# A nanobody against a Sporomusa MarR regulator

The surface covered by this nanobody was a mostly helical face of a DNA-binding MarR family transcriptional regulator from Sporomusa. It combined exposed aromatic and leucine side chains with charged and polar neighbours and a short loop.

Target sequence: MTKEPKNISTMRNAIKIFMRSLGVLEGKKAFCYDCTYAQCHVIWETAQEKKISVNELATRLNITKSAVSRTVDDLVNKGYLDRNPNPDDRRYVDIELTKKGQKVFLEIELNSRRYFEAVLEIIPENKRETTLEGIQIFSSALYQVLKKDTLE

Starting nanobody: EVQLVESGGGVVQPGGSLRLSCAASGFTISDYHMYWYRQAAGIERELIAAILKTDFLYYVDSVKGRFTISRDNSENTMYLQMNSLRAEDTGLYYCARGRSPRFSSPNPGYEIWGQGTLVTVSS

Co-folded model of the target and the binder:
Amino acid sequence: MTKEPKNISTMRNAIKIFMRSLGVLEGKKAFCYDCTYAQCHVIWETAQEKKISVNELATRLNITKSAVSRTVDDLVNKGYLDRNPNPDDRRYVDIELTKKGQKVFLEIELNSRRYFEAVLEIIPENKRETTLEGIQIFSSALYQVLKKDTLE
Amino acid sequence: EVQLVESGGGVVQPGGSLRLSCAASGFTISDYHMYWYRQAAGIERELIAAILKTDFLYYVDSVKGRFTISRDNSENTMYLQMNSLRAEDTGLYYCARGRSPRFSSPNPGYEIWGQGTLVTVSS
């Protein structure tokens, strides 16, 4: 096995720090006061459709159906989601935001925006454009690798 | 190119009405969450109304009952009907398209803003 290139080591270290700074390991709600990161992502994806299935959520989030079901259960208990079994196939469940869930979605969007505005203010003004471009390019590259190597 | 163009602003007396339009090009408005923001002099832009892809309607308390957001998918246009206008409703009104992180869209995923239309409520 050859020595790891310095730019690969740099990328691996930077992403580790990035994930920890967002509080991902503890499931922190950096901009989701009432929700975990998992709950925020489920709310967000559900807000993009009038109805969505557990299968579709699992595909979009790239997590297991059981993990989605557990998160949906929590959100139903919070009153943010409705879960309705399909009358013709009890394995199929329609999920949608309640009116309360729609308001929580908007609150999450506004809080997230304020949070990242605060982050942007800390970045030196002359570095902001370069930083954002780098994040966009890196995120796109990660997504392309995921798309190639995953479910479809 | 993706674009939003507001129109319908103007000068109106207190108690009057205006209807704002937000014409979208380069994307289908029903595929996105759509928003109206207001900016009064010396104040940050505030969200005042939203129509989500789910058809959920949101209004900030200060406009609830007086303003109505709607969209016409055949015209690819969103509207804000403003009734019982007050002096504190004076400001620049912006429409905005919500962000989408989906990479399968032919459109950029970032939030899109119009340039604003001025509403002045004065006697």

Every structure and binding outcome described here was computed, not measured. Numbering is sequential along each chain, with no antibody scheme. Residues belong to the binder unless labelled as the target's, and CDR1 to CDR3 are its binding loops. Each round made two swaps in the template, the best design up to that point.

## CDR3 beside target Trp44

Round 1 combined Pro101Gly and Phe103Trp. Pro101 had rested against target Trp44, while Phe103 had no stable contact. In the predictions, the pair appeared to boost binding, and it became the template.

Gly101 only grazed target Trp44, and Trp103 found no steady partner. Phe56 lost contact with target Lys103, and Arg102 lost its salt bridge to target Glu45. These contacts did not explain the gain.

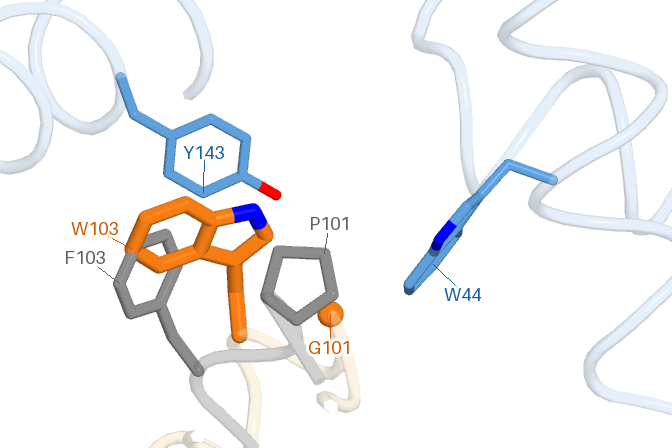
Pro101Gly and Phe103Trp near target Trp44 and Tyr143, with old side chains gray, new ones orange and target residues blue. Dashes in these pictures mark polar contacts in a single prediction; some don't hold up in repeat predictions, and the text doesn't count them.

## CDR1, CDR2 and the surface around target Gln102

Round 2 made Thr54Ser and Tyr58Phe. Thr54 had touched target Lys50 and hydrogen-bonded to target Gln102, and Tyr58 had lain against target Leu106. The change seemed to do little to predicted binding, so the template stayed.

Ser54 kept the hydrogen bond, Phe58 kept the packing, and Leu52 gained contact with target Gln102. The threonine methyl and tyrosine hydroxyl therefore looked dispensable.

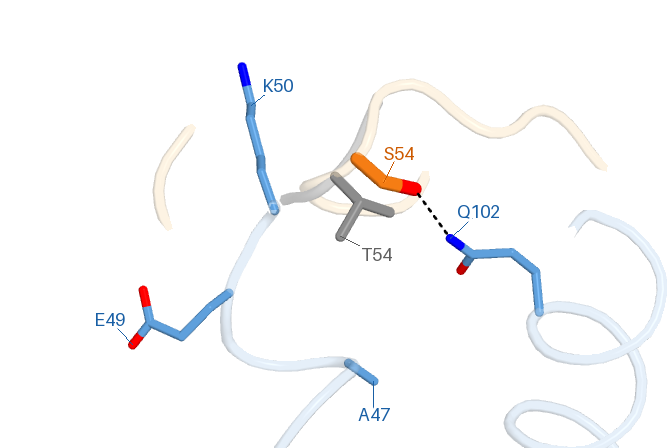
Thr54Ser with target Ala47, Glu49, Lys50 and Gln102.

Round 3 paired Phe56Asn with Arg102Glu. Phe56 had covered target Lys99 and Gln102, while Arg102 had pressed against the like-charged target Arg60. In silico, these swaps were expected to lower affinity, and they were dropped.

Asn56 retained only target Gln102, and Glu102 made no lasting contact despite its reversed charge. Losing the ring's broad packing surface may have outweighed any relief from repulsion.

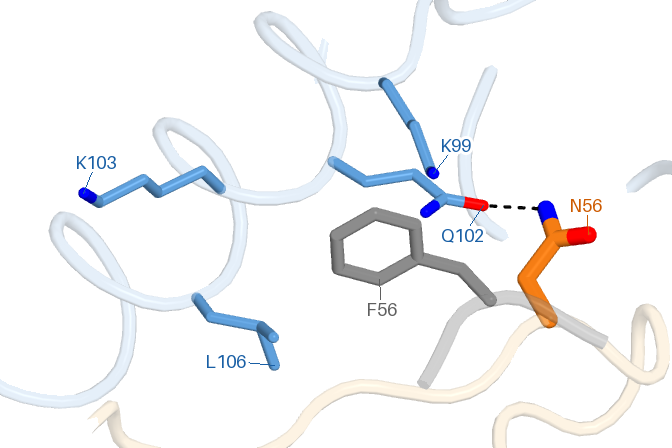
Phe56Asn with target Lys99, Gln102, Lys103 and Leu106.

Round 4 tried His33Phe and Phe56Thr. His33, in CDR1, had sat against target Phe105 and hydrogen-bonded to the backbone of target Ala47; Phe56 had met target Lys99 and Gln102. The modelled interface was far worse than that of the template, which stayed.

No reliable binding arrangement emerged, so new contacts could not be read. Phenylalanine's inability to form a side-chain hydrogen bond may have compounded the loss of the ring at 56.

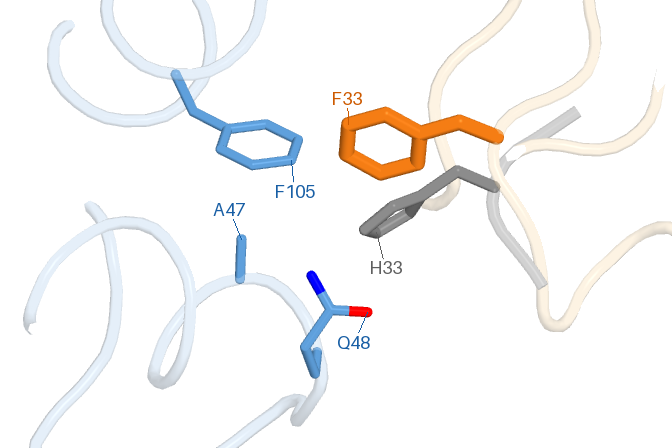
His33Phe with target Ala47, Gln48 and Phe105.

Round 5 put Ala50Pro and Phe56Arg into CDR2. Ala50 had brushed target Leu106, and Phe56 had rested on target Lys99 and Gln102. With these swaps, the target was predicted to find the binder a far looser partner, and neither was kept.

The binder could not be placed with confidence. Proline may have distorted the backbone, or arginine may have been repelled by target Lys99 and Lys103.

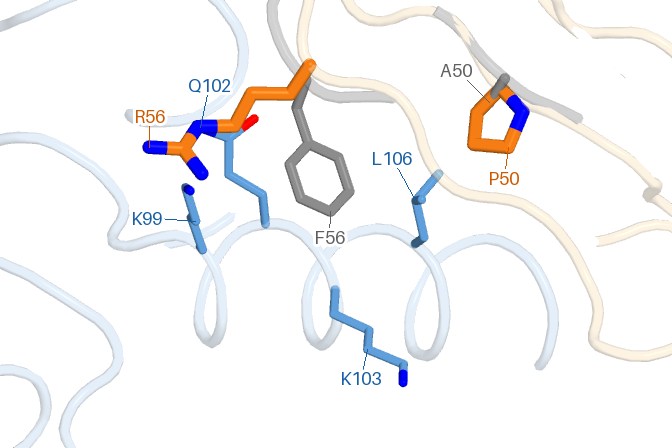
Ala50Pro and Phe56Arg laid onto the template's pose, beside target Lys99, Gln102, Lys103 and Leu106.

## The target's Trp44 to Lys50 stretch and its neighbours

Round 6 combined Asp55Trp and Tyr110Asn. Asp55 had formed a salt bridge with target Lys50, and Tyr110, in CDR3, a hydrogen bond with target Gln136. By computation, the pair appeared to compromise binding severely, and the template stood.

The complex had no dependable geometry. Tryptophan could not supply the negative charge, and the shorter asparagine may not have matched tyrosine's reach.

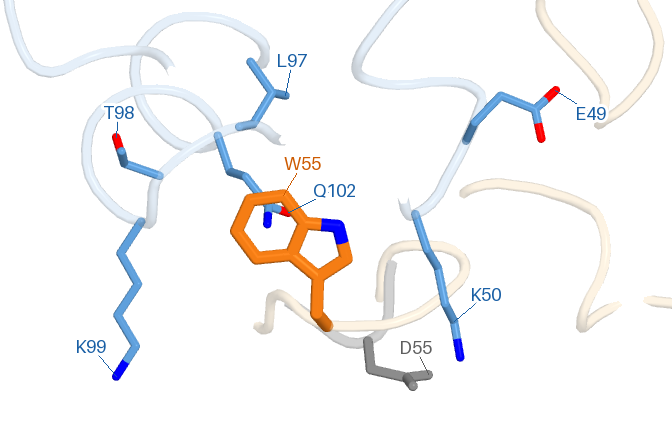
Asp55Trp laid onto the template's pose, near target Glu49, Lys50, Lys99 and Gln102.

Round 7 made Arg99Tyr and Arg102Thr in CDR3. Arg99 had touched target Trp44 and formed a salt bridge with target Glu109; Arg102 had lain against target Arg60. The change seemed to help predicted binding, and both swaps entered the template.

Tyr99 kept the packing against target Trp44 without the salt bridge. Thr102 skimmed target Glu45 and Gln48, and Trp103 gained contact with target Leu61. Aromatic packing and reduced repulsion were both plausible causes. Round 3 had also removed Arg102, but there the loss of Phe56 could have masked a benefit.

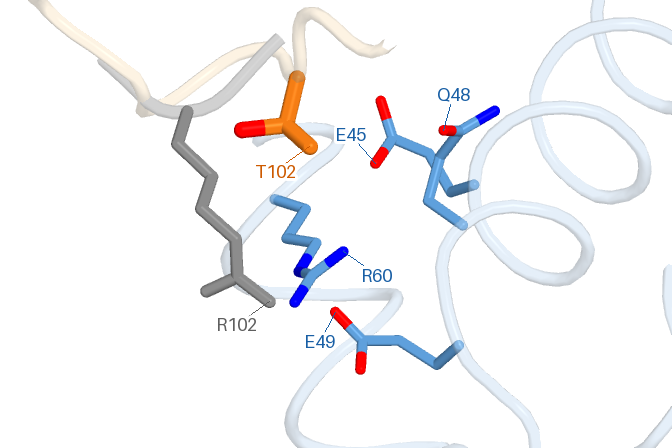
Arg102Thr with target Glu45, Gln48, Glu49 and Arg60.

Round 8 tried His33Leu and Trp103Glu. His33 had contacted target Phe105. Trp103 by then lay across target Arg60 and Leu61, with a backbone hydrogen bond to target Glu45. In silico, affinity was expected to fall sharply, and the swaps were set aside.

No trustworthy pose was found. Ring shape may have mattered at either site, since a nonpolar leucine and a charge complementary to target Arg60 did not suffice together.

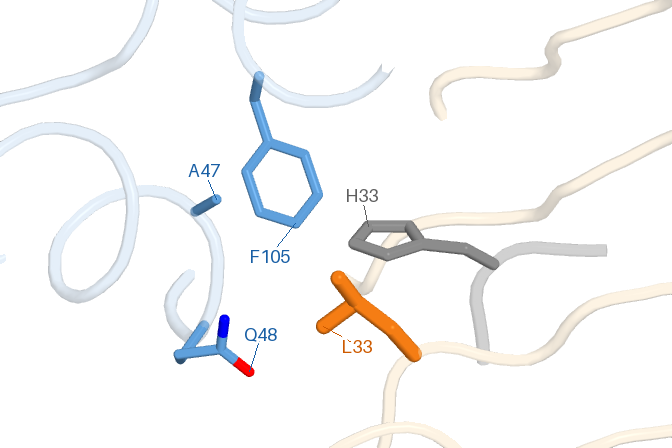
His33Leu with target Ala47, Gln48 and Phe105.

Round 9 introduced Lys53His and Ser100His. Lys53 had leaned on target Gln48 and hydrogen-bonded to its backbone, while Ser100 had only grazed that residue. The computed interface was much poorer than the template's, and the variant was dropped.

His53 bonded instead to the backbone of target Ala47 and touched target Glu49 and Lys50, while His100 settled against target Gln48. Tyr37 gained a hydrogen bond to target Arg113 and Thr102 met target Arg60, but Trp103 left target Leu61. The added contacts gave no clear account of the decline, though the rings may have disturbed the fit around target Gln48.

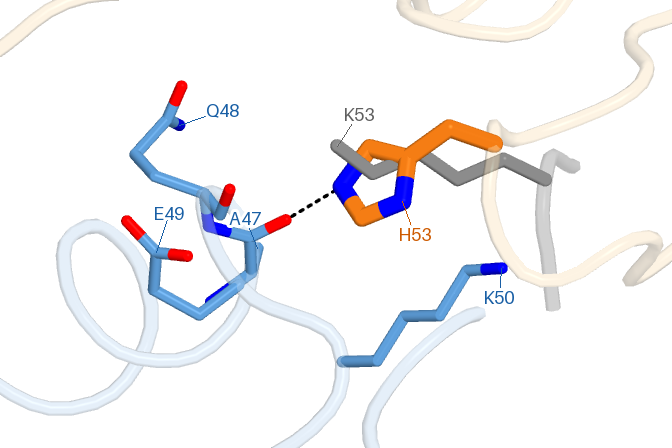
Lys53His with target Ala47, Gln48, Glu49 and Lys50.

Round 10 introduced Ser100Gln and Thr102His. Both old residues had lightly touched target Gln48, and Thr102 also target Glu45. The target was predicted to find this binder a tighter partner, and it became the template.

Gln100 still only brushed target Gln48, His102 had no stable contact, and Trp103 lost target Leu61. Farther along CDR3, Pro106 gained packing and a backbone hydrogen bond with target Gln136. The benefit may thus have been indirect, through the way the loop sat.

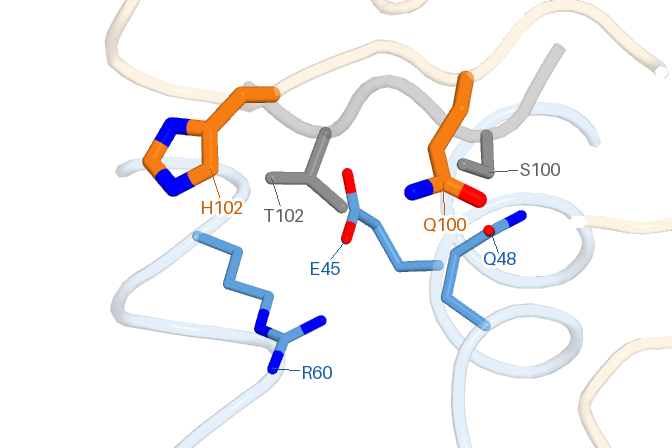
Ser100Gln and Thr102His with target Glu45, Gln48 and Arg60.

## The nonpolar patch at target Phe105 and Leu106

Round 11 paired His33Val with Phe56Asn, replacing the rings that met target Phe105 and target Lys99 and Gln102, respectively. In the models, this appeared to compromise binding badly, and the template stayed.

The binder's placement was uncertain. Asn56 had allowed a defined pose in round 3, which suggested a cost from Val33, although the template and partner swap differed.

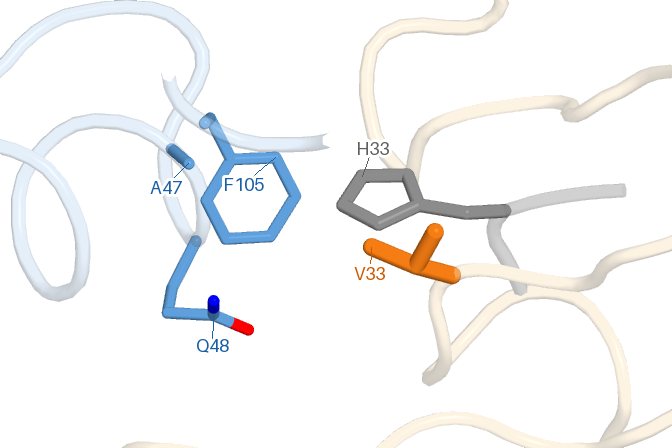
His33Val with target Ala47, Gln48 and Phe105.

Round 12 made Tyr58Ile and Ser104Leu. Tyr58 had covered target Lys103 and Leu106, and Ser104 had sat against target Tyr143. The change seemed to hurt predicted binding greatly and was discarded.

No reliable complex resulted. Since phenylalanine had been tolerated at 58, that site may have needed a ring; alternatively, leucine was too bulky at 104.

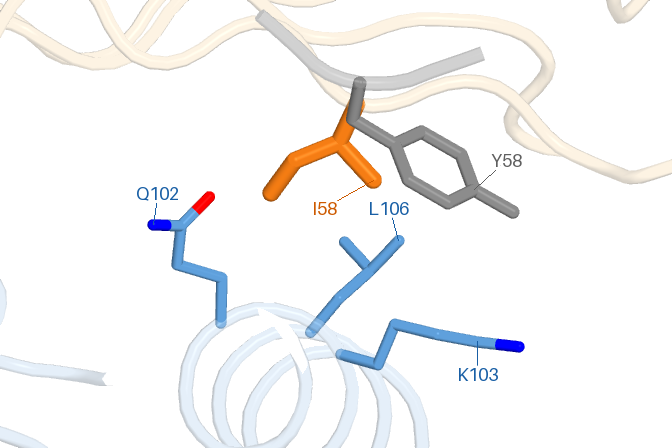
Tyr58Ile with target Gln102, Lys103 and Leu106.

## Around target Lys50 and Gln136

Round 13 combined Asp55Leu and Asn107Thr. Asp55 had paired with target Lys50, and Asn107 had hydrogen-bonded to target Gln136. In silico, the swaps were expected to lower affinity steeply, and neither was retained.

Neither new residue held a contact. Lys53 shifted its hydrogen bond to the backbone of target Gln48, Thr54 exchanged target Glu49 for a bond to target Gln102, and Tyr37 left target Leu110. His33 regained its bond to the backbone of target Ala47. These adjustments apparently could not replace the two lost polar links.

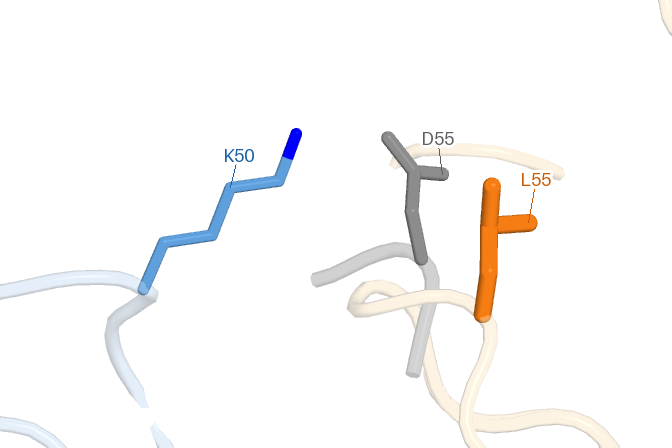
Asp55Leu with target Lys50.

Round 14 tried Asp55Gly and Tyr110Leu. Asp55 had bridged to target Lys50, while Tyr110 now only skimmed target Gln136. The predicted interface fell far below that of the template, which remained.

Neither replacement engaged the target steadily. Tyr37, Lys53 and Thr54 shifted as in round 13, and Trp103 reached target Tyr143. The missing salt bridge was a likely cause across all three Asp55 variants, although each also altered a residue near target Gln136.

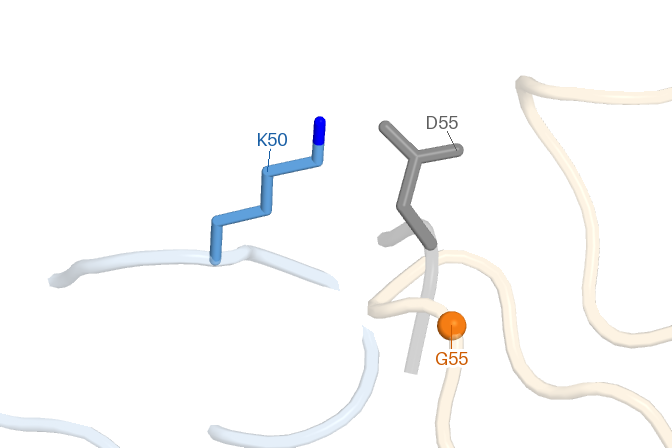
Asp55Gly with target Lys50.

Round 15 made Phe56Leu and Pro106Tyr. Phe56 had lain on target Lys99 and Gln102, and Pro106 had held target Gln136 through packing and a backbone hydrogen bond. The target was expected to find this a much looser partner, so the template stood.

The pose was unresolved. Leucine may have substituted poorly for a flat ring, or CDR3 may have depended on proline's rigidity.

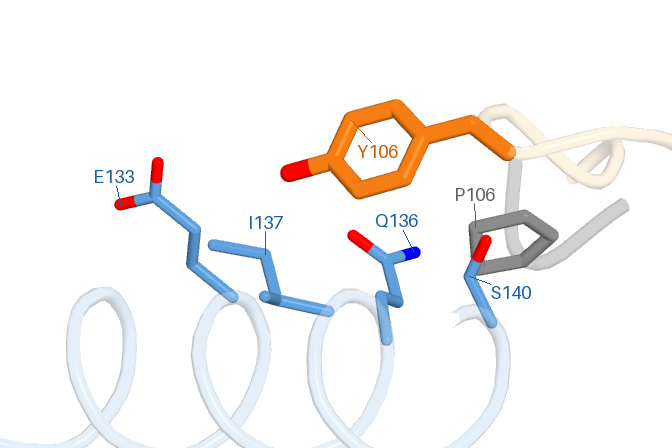
Pro106Tyr with target Glu133, Gln136, Ile137 and Ser140.

## CDR1 against target Phe105

Round 16 combined His33Phe and Trp103Phe. His33 had touched target Phe105, and Trp103 target Arg60. By prediction, the pair appeared to weaken binding greatly, and it was dropped.

Although both sites stayed aromatic, no credible pose emerged. Phe103 had been compatible with a defined interface in the starting design, so suspicion fell more on losing histidine's small, polar ring.

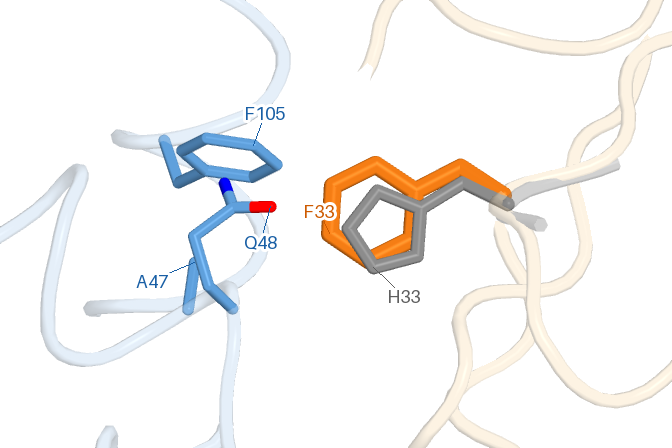
His33Phe beside target Ala47, Gln48 and Phe105.

Round 17 paired His33Asn with Phe56Ile. The old rings had rested on target Phe105 and on target Lys99 and Gln102, respectively. The change seemed to hurt modelled binding severely, leaving the template in place.

Again the binder could not be positioned reliably. Keeping polarity at 33 and nonpolar character at 56 was apparently insufficient without the rings.

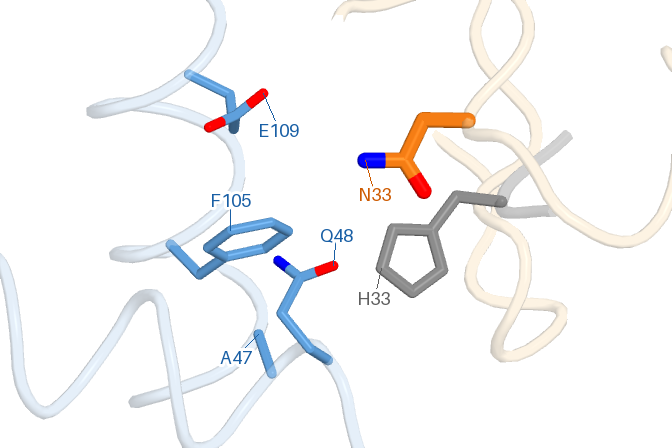
His33Asn with target Ala47, Gln48, Phe105 and Glu109.

## The whole interface

The best design was the template from round 10, predicted to bind far better than the start. It carried Arg99Tyr, Ser100Gln, Pro101Gly, Arg102His and Phe103Trp, all in CDR3, and its interface was modelled with confidence.

Final sequence: EVQLVESGGGVVQPGGSLRLSCAASGFTISDYHMYWYRQAAGIERELIAAILKTDFLYYVDSVKGRFTISRDNSENTMYLQMNSLRAEDTGLYYCARGYQGHWSSPNPGYEIWGQGTLVTVSS

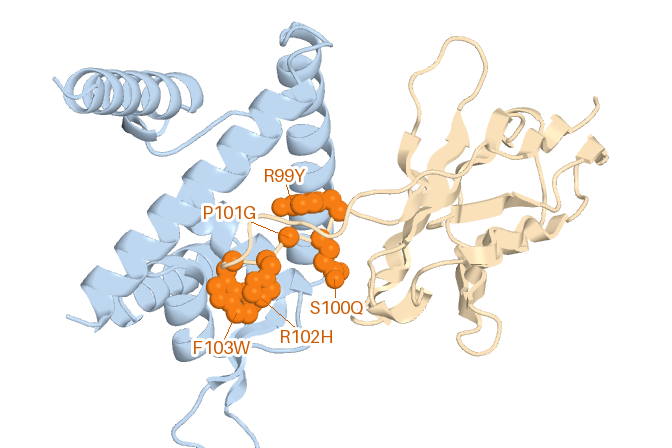
The final complex, with the target pale blue, the binder pale orange and side chains that differ from the start as orange spheres.

Because swaps always came in pairs, preferences at single positions remained inferences. In CDR1 and CDR2, the predictions favored histidine at 33 against target Phe105, phenylalanine at 56 across target Lys99 and Gln102, and an aromatic ring at 58 on target Leu106. Tyr35, Tyr37, Leu47 and Leu52 completed the packing along that helix but were never varied. Near the target's loop, the models preferred Lys53 at target Gln48, a small hydroxyl side chain at 54, and a negative charge at 55 opposite target Lys50.

In CDR3, they favored Tyr99 on target Trp44 and Trp103 on target Arg60, with no arginine between them. They also favored keeping a small Ser104 at target Tyr143, and Pro106, Asn107 and Tyr110 near target Gln136. Glu111, never varied, added a salt bridge to target Arg113. The swaps to avoid, on these predictions, were those that replaced His33, removed the ring at 56 or 58, neutralized Asp55, or gave up the hydrogen bonds to target Gln136.